Client: The target is a protein tyrosine phosphatase from Lacihabitans: MEKLLFVCSRNKRRSLTAETIYRDNTVYDVKSCGTNTGARVKITAGLIGWADKIIFMEKRHKELASKSFGDSLAKKQIYVLNIKDVYEYLDSKLVDKLKLKMADLNLII

The starting nanobody, numbered sequentially like the target, is: EVQLVESGGGLVQAGGSLRLSCVASGITLRNSITAWYRQPPGNERDWVATILRRNTGYADSVKGRFTVSRDNAKNTLYLQMNSLEPEDTATYYCWDTDNLIWGQGTLVTVSS

Computed backbone of the complex, before any changes:
Amino acid sequence: MEKLLFVCSRNKRRSLTAETIYRDNTVYDVKSCGTNTGARVKITAGLIGWADKIIFMEKRHKELASKSFGDSLAKKQIYVLNIKDVYEYLDSKLVDKLKLKMADLNLII
Amino acid sequence: EVQLVESGGGLVQAGGSLRLSCVASGITLRNSITAWYRQPPGNERDWVATILRRNTGYADSVKGRFTVSRDNAKNTLYLQMNSLEPEDTATYYCWDTDNLIWGQGTLVTVSS
């Protein structure tokens, strides 16, 4: 199964929503994390090593992760969805936007 | 054909409770991403709540007052609305994200 890691700031809204909607399908194994100190699950080298593809919600998340894990990230396929932090967890508008952005990048069928 | 039909709307006093139902046909709600929206008079549709399997999400304005749930045997989505306020007055719709389909709506009027 292909392994996807979704990353935002706090891992409470955007990346957690992505994990929830793509969890339990037959094609992907998914996890999520955040770049901020107080995140639900903080990004680690272990999570990066686990992933086949790393999907950031914003460019700034990629930049922040690169400061600590640049070498680990250099070996991975990296994507940026450009989804702003304006949605609650499982907001249907966020779900729709995630589906559209993932499909546009040919990441999810 | 895929169809979503809401019911359970009506007139209720502030502080009261109401349970809305959304019966689905042509799809199975068990693994579907489904949501409640509401459209106050003269305004856009606003997201209220989402359910996917055992996970739920709520708009800040309804957290602690509204509960979304699903009965898989009846293929029915529910919205339990407690501590209703006049600002909750709206037409309530169910929405299925996977099939991009709306129900016809059910009107909830909350009086002072």

Consultant: All the structures and outcomes here are computed predictions about the binding interface, not measurements.

Client: Would you expect A35F/T50R/G57F/Y58N to loosen the binder's hold on the target?

Consultant: Yes, the predicted hold is far looser, and the mutant has no reliable pose. Binder T50 originally packs against target L90 and hydrogen-bonds to its backbone. Binder A35 only grazes target S92, while binder G57 and Y58 skim the target's E88–L90 loop. Added bulk may crowd this area, but no single substitution can be blamed.

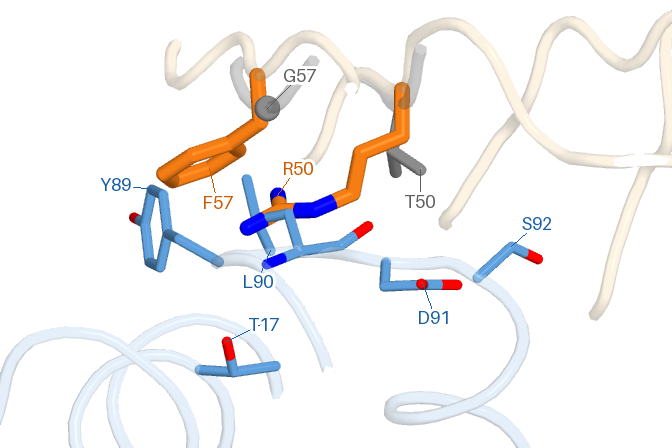
T50R and G57F are overlaid on the earlier pose near target Y89, L90, D91 and S92, with old side chains gray, new ones orange and target residues blue. Throughout, dashed lines are the polar contacts of just the one model drawn; the text counts only contacts that most of the models share.

Client: How does predicted affinity change with T56M?

Consultant: It holds steady. In the binder's CDR2, threonine and methionine alike only brush target Y89 and L90, so the longer side chain seems to find nothing more to grip. The starting design remains the running best.

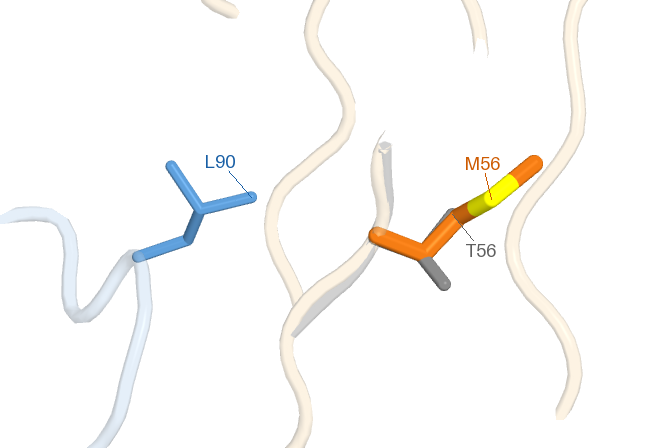
T56M is shown with target L90.

Client: What does R53S do to the strength of the complex?

Consultant: It weakens the modelled complex greatly, leaving no dependable placement. Binder R53, in CDR2, forms a salt bridge with target D24 and a hydrogen bond to the backbone of target T20. Serine has neither the charge nor the reach, which suggests the arginine is an anchor.

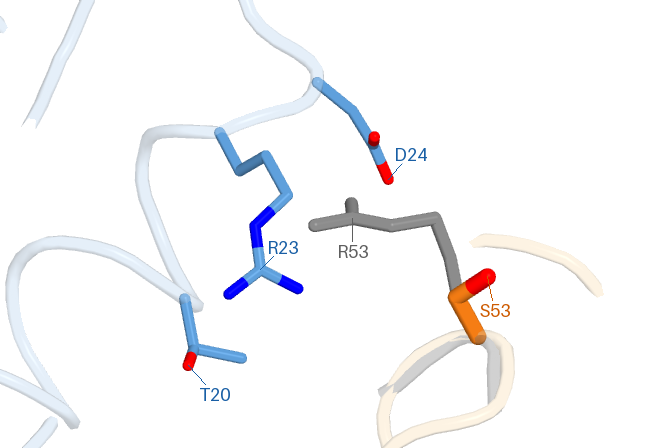
R53S is shown with target T20, R23 and D24.

Client: Is predicted binding worse or better with T97E?

Consultant: Far worse, with no convincing docked arrangement. Binder T97, in CDR3, hydrogen-bonds to target S92 and rests against target K99. Glutamate might seem a good partner for that lysine, but it is longer than threonine and could bring negative charge close to target D96.

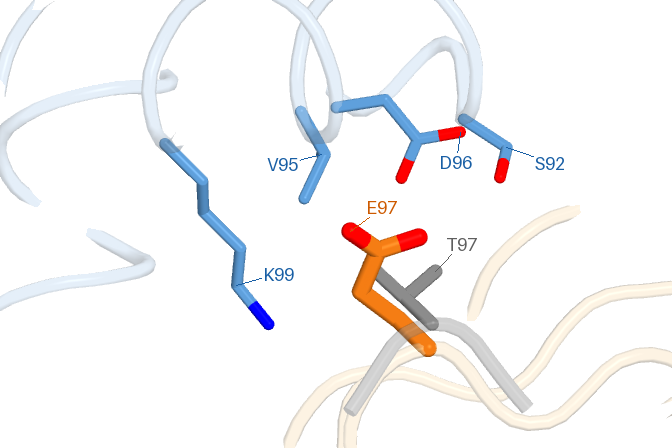
T97E is overlaid on the earlier pose beside target S92, V95, D96 and K99.

Client: Does L52Q make the binder stick better in the predictions?

Consultant: No, predicted binding stays roughly where it was. Binder L52, in CDR2, packs against the target's helical T20 and I21, whereas the polar glutamine only grazes T20. Elsewhere, binder T97 gains a hydrogen bond to target K99. Either that compensates or the leucine's packing matters little. The running best is unchanged.

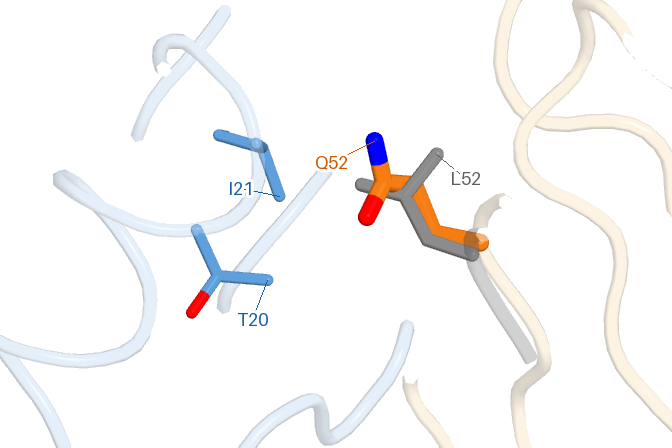
L52Q is shown with target T20 and I21.

Client: If we make A35R, do we lose predicted affinity?

Consultant: Yes, it falls sharply, and the binder's position becomes uncertain. The small CDR1 alanine makes only slight contact with target S92. A long, charged arginine probably cannot be accommodated in that space.

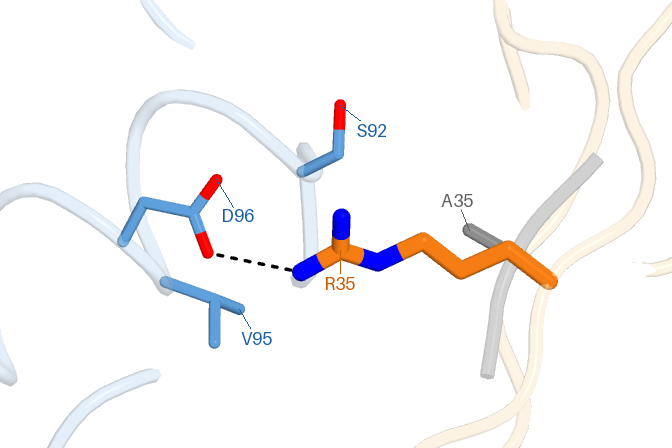
A35R is shown with target S92, V95 and D96.

Client: Would you expect G57P to loosen the hold?

Consultant: Yes, the computed hold is much looser, without a trustworthy pose. Binder G57 hardly meets target Y89 and L90, so lost contacts explain little. Glycine allows backbone shapes that proline forbids, and CDR2 may need that freedom or simply the room.

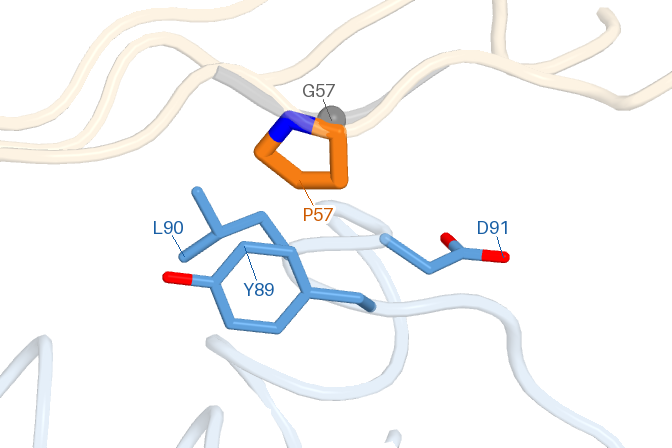
G57P is overlaid on the earlier pose near target Y89, L90 and D91.

Client: Describe the change in predicted affinity from A35I.

Consultant: It rises. Isoleucine packs against target S92, which alanine only brushed, and binder R53 gains packing against target D24. A moderately sized, uncharged side chain appears to fit where arginine did not. This mutant becomes the running best.

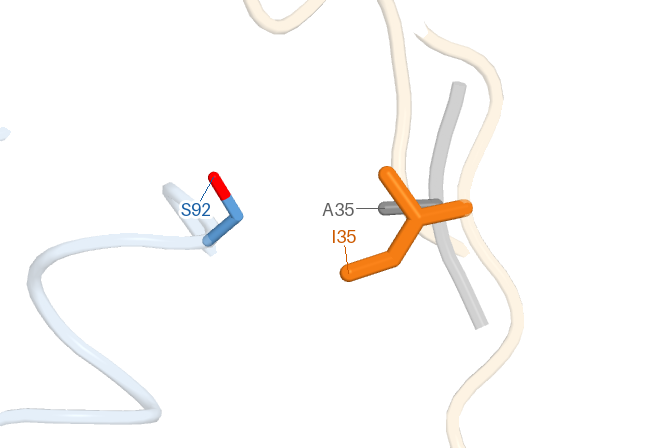
A35I is shown with target S92.

Client: What does D98N do to the strength of that complex?

Consultant: It strengthens the predicted complex. Binder D98, in CDR3, has a salt bridge with target K99, while asparagine has just a glancing contact there, so the contacts don't explain the gain. Shedding negative charge near target D96 might help, but that is conjecture. D98N joins A35I in the running best.

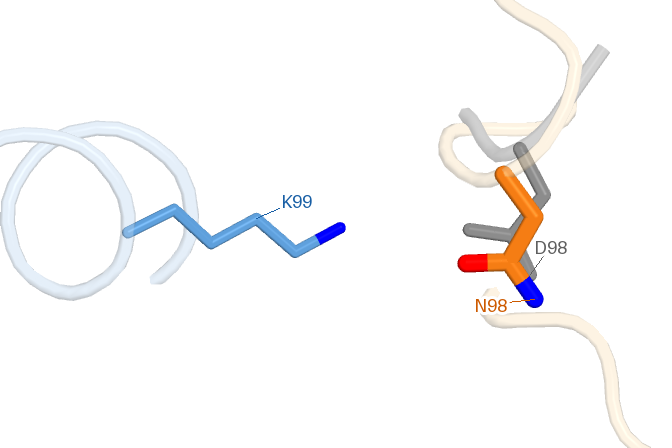
D98N is shown with target K99.

Client: Is modelled binding worse or better with L52V?

Consultant: Neither. The shorter valine still packs on target T20 but loses target I21. Meanwhile, binder I33 gains packing on target V95, and binder N98 hydrogen-bonds to target K99. As with glutamine, position 52 looks tolerant. The running best keeps leucine.

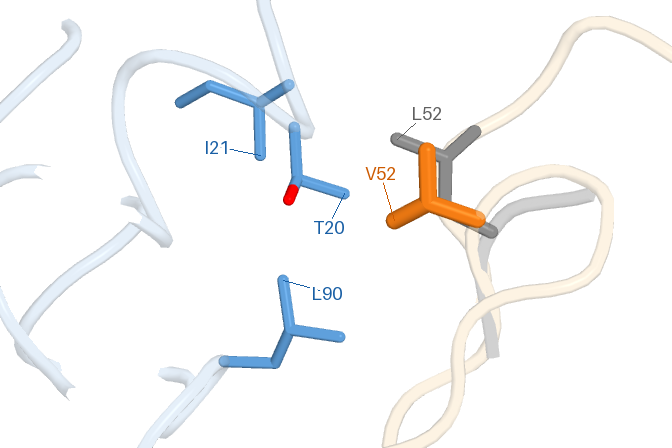
L52V is shown with target T20, I21 and L90.

Client: Does T97S make the binder stick better, by prediction?

Consultant: No, predicted binding is about the same. In the running best, binder T97 hydrogen-bonds to target K99, and serine does likewise. Both carry a hydroxyl, and threonine's extra methyl seems dispensable. The substitution is not carried forward here.

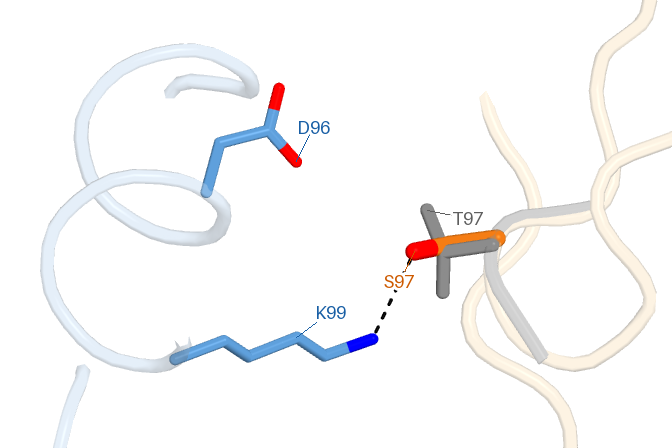
T97S is shown with target D96 and K99.

Client: If we make I33Y/I35Q/R53Y/G57M, do we lose predicted affinity?

Consultant: Yes, a great deal, and no clear binding mode emerges. Beforehand, binder I33 packs on target I21, binder I35 on target S92, and binder G57 lies lightly against target Y89 and L90. Tyrosine also cannot reproduce binder R53's salt bridge to target D24. That loss is a plausible cause given R53S, though the substitutions cannot be separated.

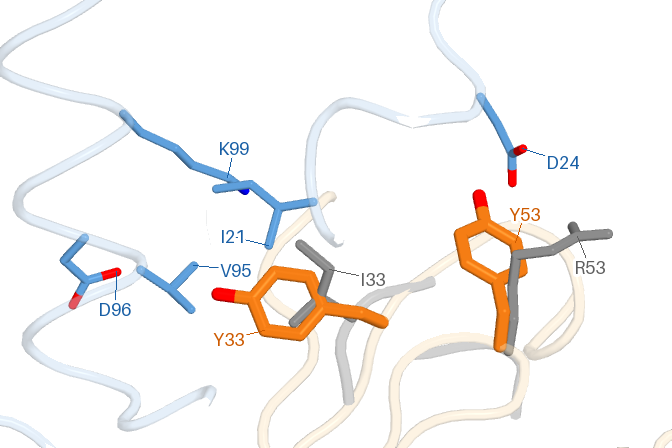
I33Y and R53Y are overlaid on the earlier pose near target I21, D24, V95 and K99.

Client: Would you expect I35A/N55D/T97D/L100Q to loosen the hold?

Consultant: Yes, the predicted hold loosens greatly, despite some attractive contacts. Binder D55 keeps asparagine's packing on target T20, adding a salt bridge to target R23 and a hydrogen bond to target Y89. Binder D97 trades a hydrogen bond to target K99 for a salt bridge, but sits near the like-charged target D96. I35A gives up the packing on target S92, and binder position 100 has no lasting contact either way. Repulsion and lost packing may outweigh the additions, though neither is isolated here.

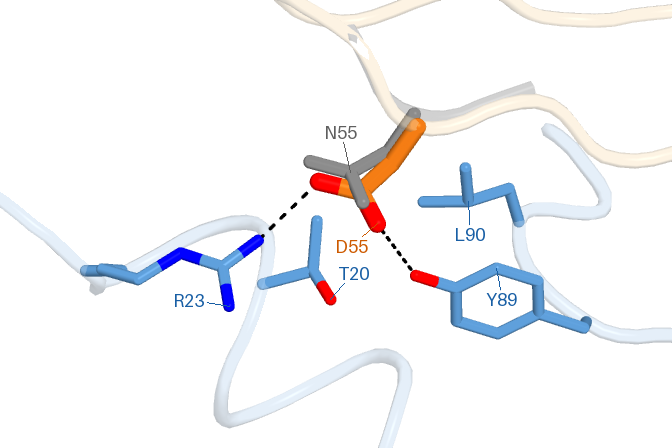
N55D is shown with target T20, R23, Y89 and L90.

Client: What change in predicted affinity comes with R54E?

Consultant: Essentially none. Neither arginine nor glutamate at this CDR2 position makes sustained contact with the target, which probably explains why even a charge reversal is tolerated. The running best stays as it is.

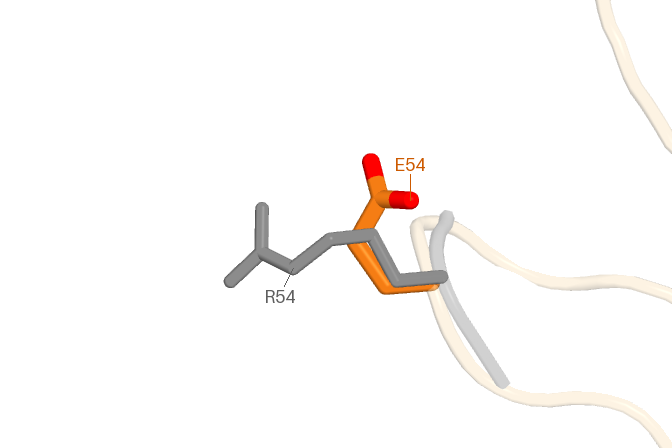
R54E is shown with no target residue close enough to draw.

Client: What does I35D do to the modelled strength of the complex?

Consultant: It weakens it severely, and the prediction settles on no credible pose. Aspartate replaces the isoleucine packed against target S92 with a charge that is probably costly to shield from water. Together with A35R, this suggests the site dislikes charge of either sign.

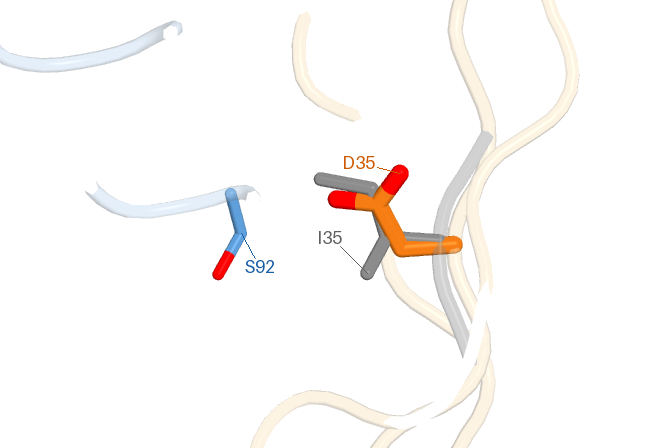
I35D is overlaid on the earlier pose beside target S92.

Client: Is predicted binding worse or better with T50S?

Consultant: Worse. Like threonine, serine at this CDR2 position packs on target L90 and hydrogen-bonds to its backbone, so the contacts offer no clear explanation. Threonine's methyl may improve the fit or steady the hydroxyl. The running best keeps T50.

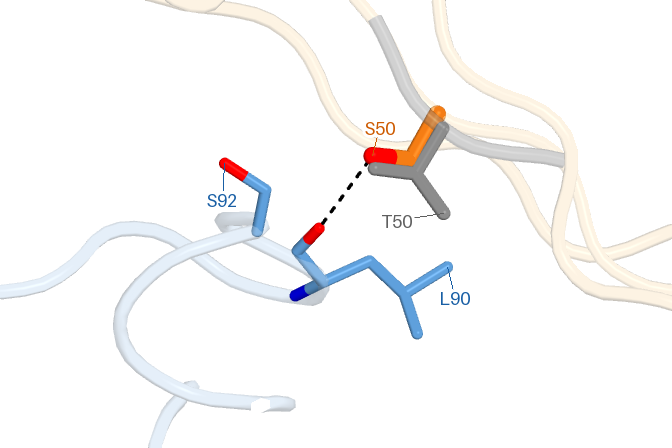
T50S is shown with target L90 and S92.

Client: Does I35S/L52V/R54E/T97S make the binder stick better in the predictions?

Consultant: Yes, predicted binding improves, making this the running best. Binder S35 hydrogen-bonds to target S92 in place of isoleucine's packing. Binder position 52 shifts its packing from target T20 and I21 to L90. Binder S97 hydrogen-bonds to target D96 and holds target K99 through a backbone hydrogen bond, where threonine bonded to K99 alone. Binder position 54 still has no steady contact.

Elsewhere, binder I33 gains packing on target V95, and binder N98 bonds to target K99. L52V, R54E and T97S each changed little alone, but I35S never appears alone, so the credit belongs to the combination.

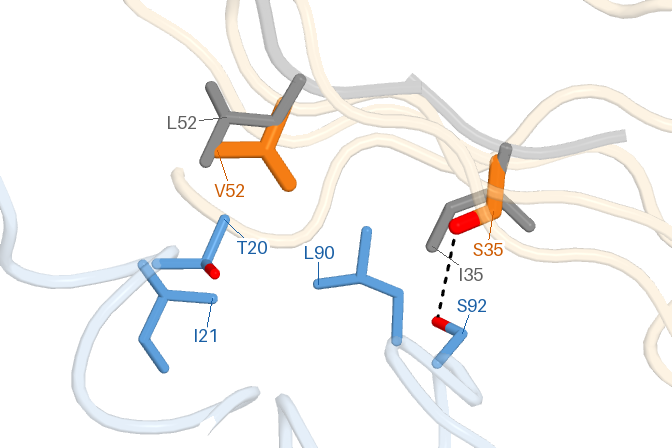
L52V and I35S are shown with target T20, I21, L90 and S92.

Client: Which design comes out best overall?

Consultant: That last mutant, which carries A35S/L52V/R54E/T97S/D98N relative to the start. It is predicted to bind far better than the starting design, with a confidently modelled interface.

Its sequence is: EVQLVESGGGLVQAGGSLRLSCVASGITLRNSITSWYRQPPGNERDWVATIVRENTGYADSVKGRFTVSRDNAKNTLYLQMNSLEPEDTATYYCWDSNNLIWGQGTLVTVSS

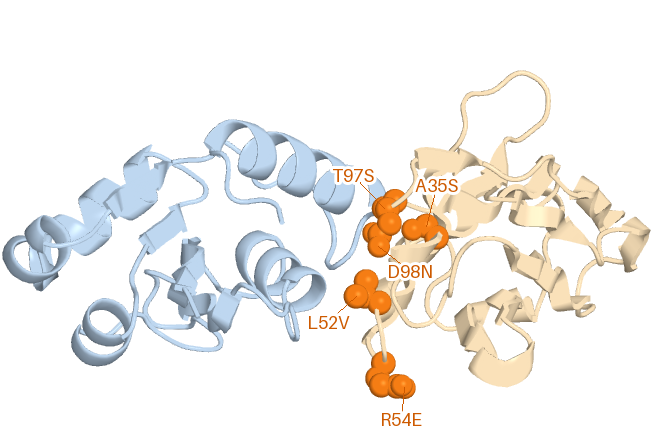
The whole final complex shows the target in pale blue and the binder in pale orange, with side chains that differ from the start as orange spheres.

Client: What does this target want from a binder?

Consultant: The predictions favor a long, positive side chain at binder position 53, where arginine pairs with target D24 and bonds to the backbone of target T20 and R23. They favor threonine at binder 50, against target L90. Binder 35, facing target S92, suits an uncharged side chain of modest size: isoleucine, or serine in the final combination. In CDR3, they favor a small hydroxyl side chain at 97 and asparagine at 98, meeting the target's D96 and K99 region with neutral hydrogen bonds.

Other binder residues support the modelled interface, though none is varied alone. Framework W47 lies across target E88 and L90–S92, framework Y37 bonds to target S92, and W95 bonds to target D96. Binder I33 packs on target I21 and V95, and binder N55 on target T20. Binder positions 52, 54 and 56 tolerate the substitutions tried.

The predictions argue against charge at binder 35, an acidic residue at 97, proline in place of G57, and serine at 50 or 53. They also caution against choosing a design for its salt bridges alone, since an added one need not help and a lost one need not hurt.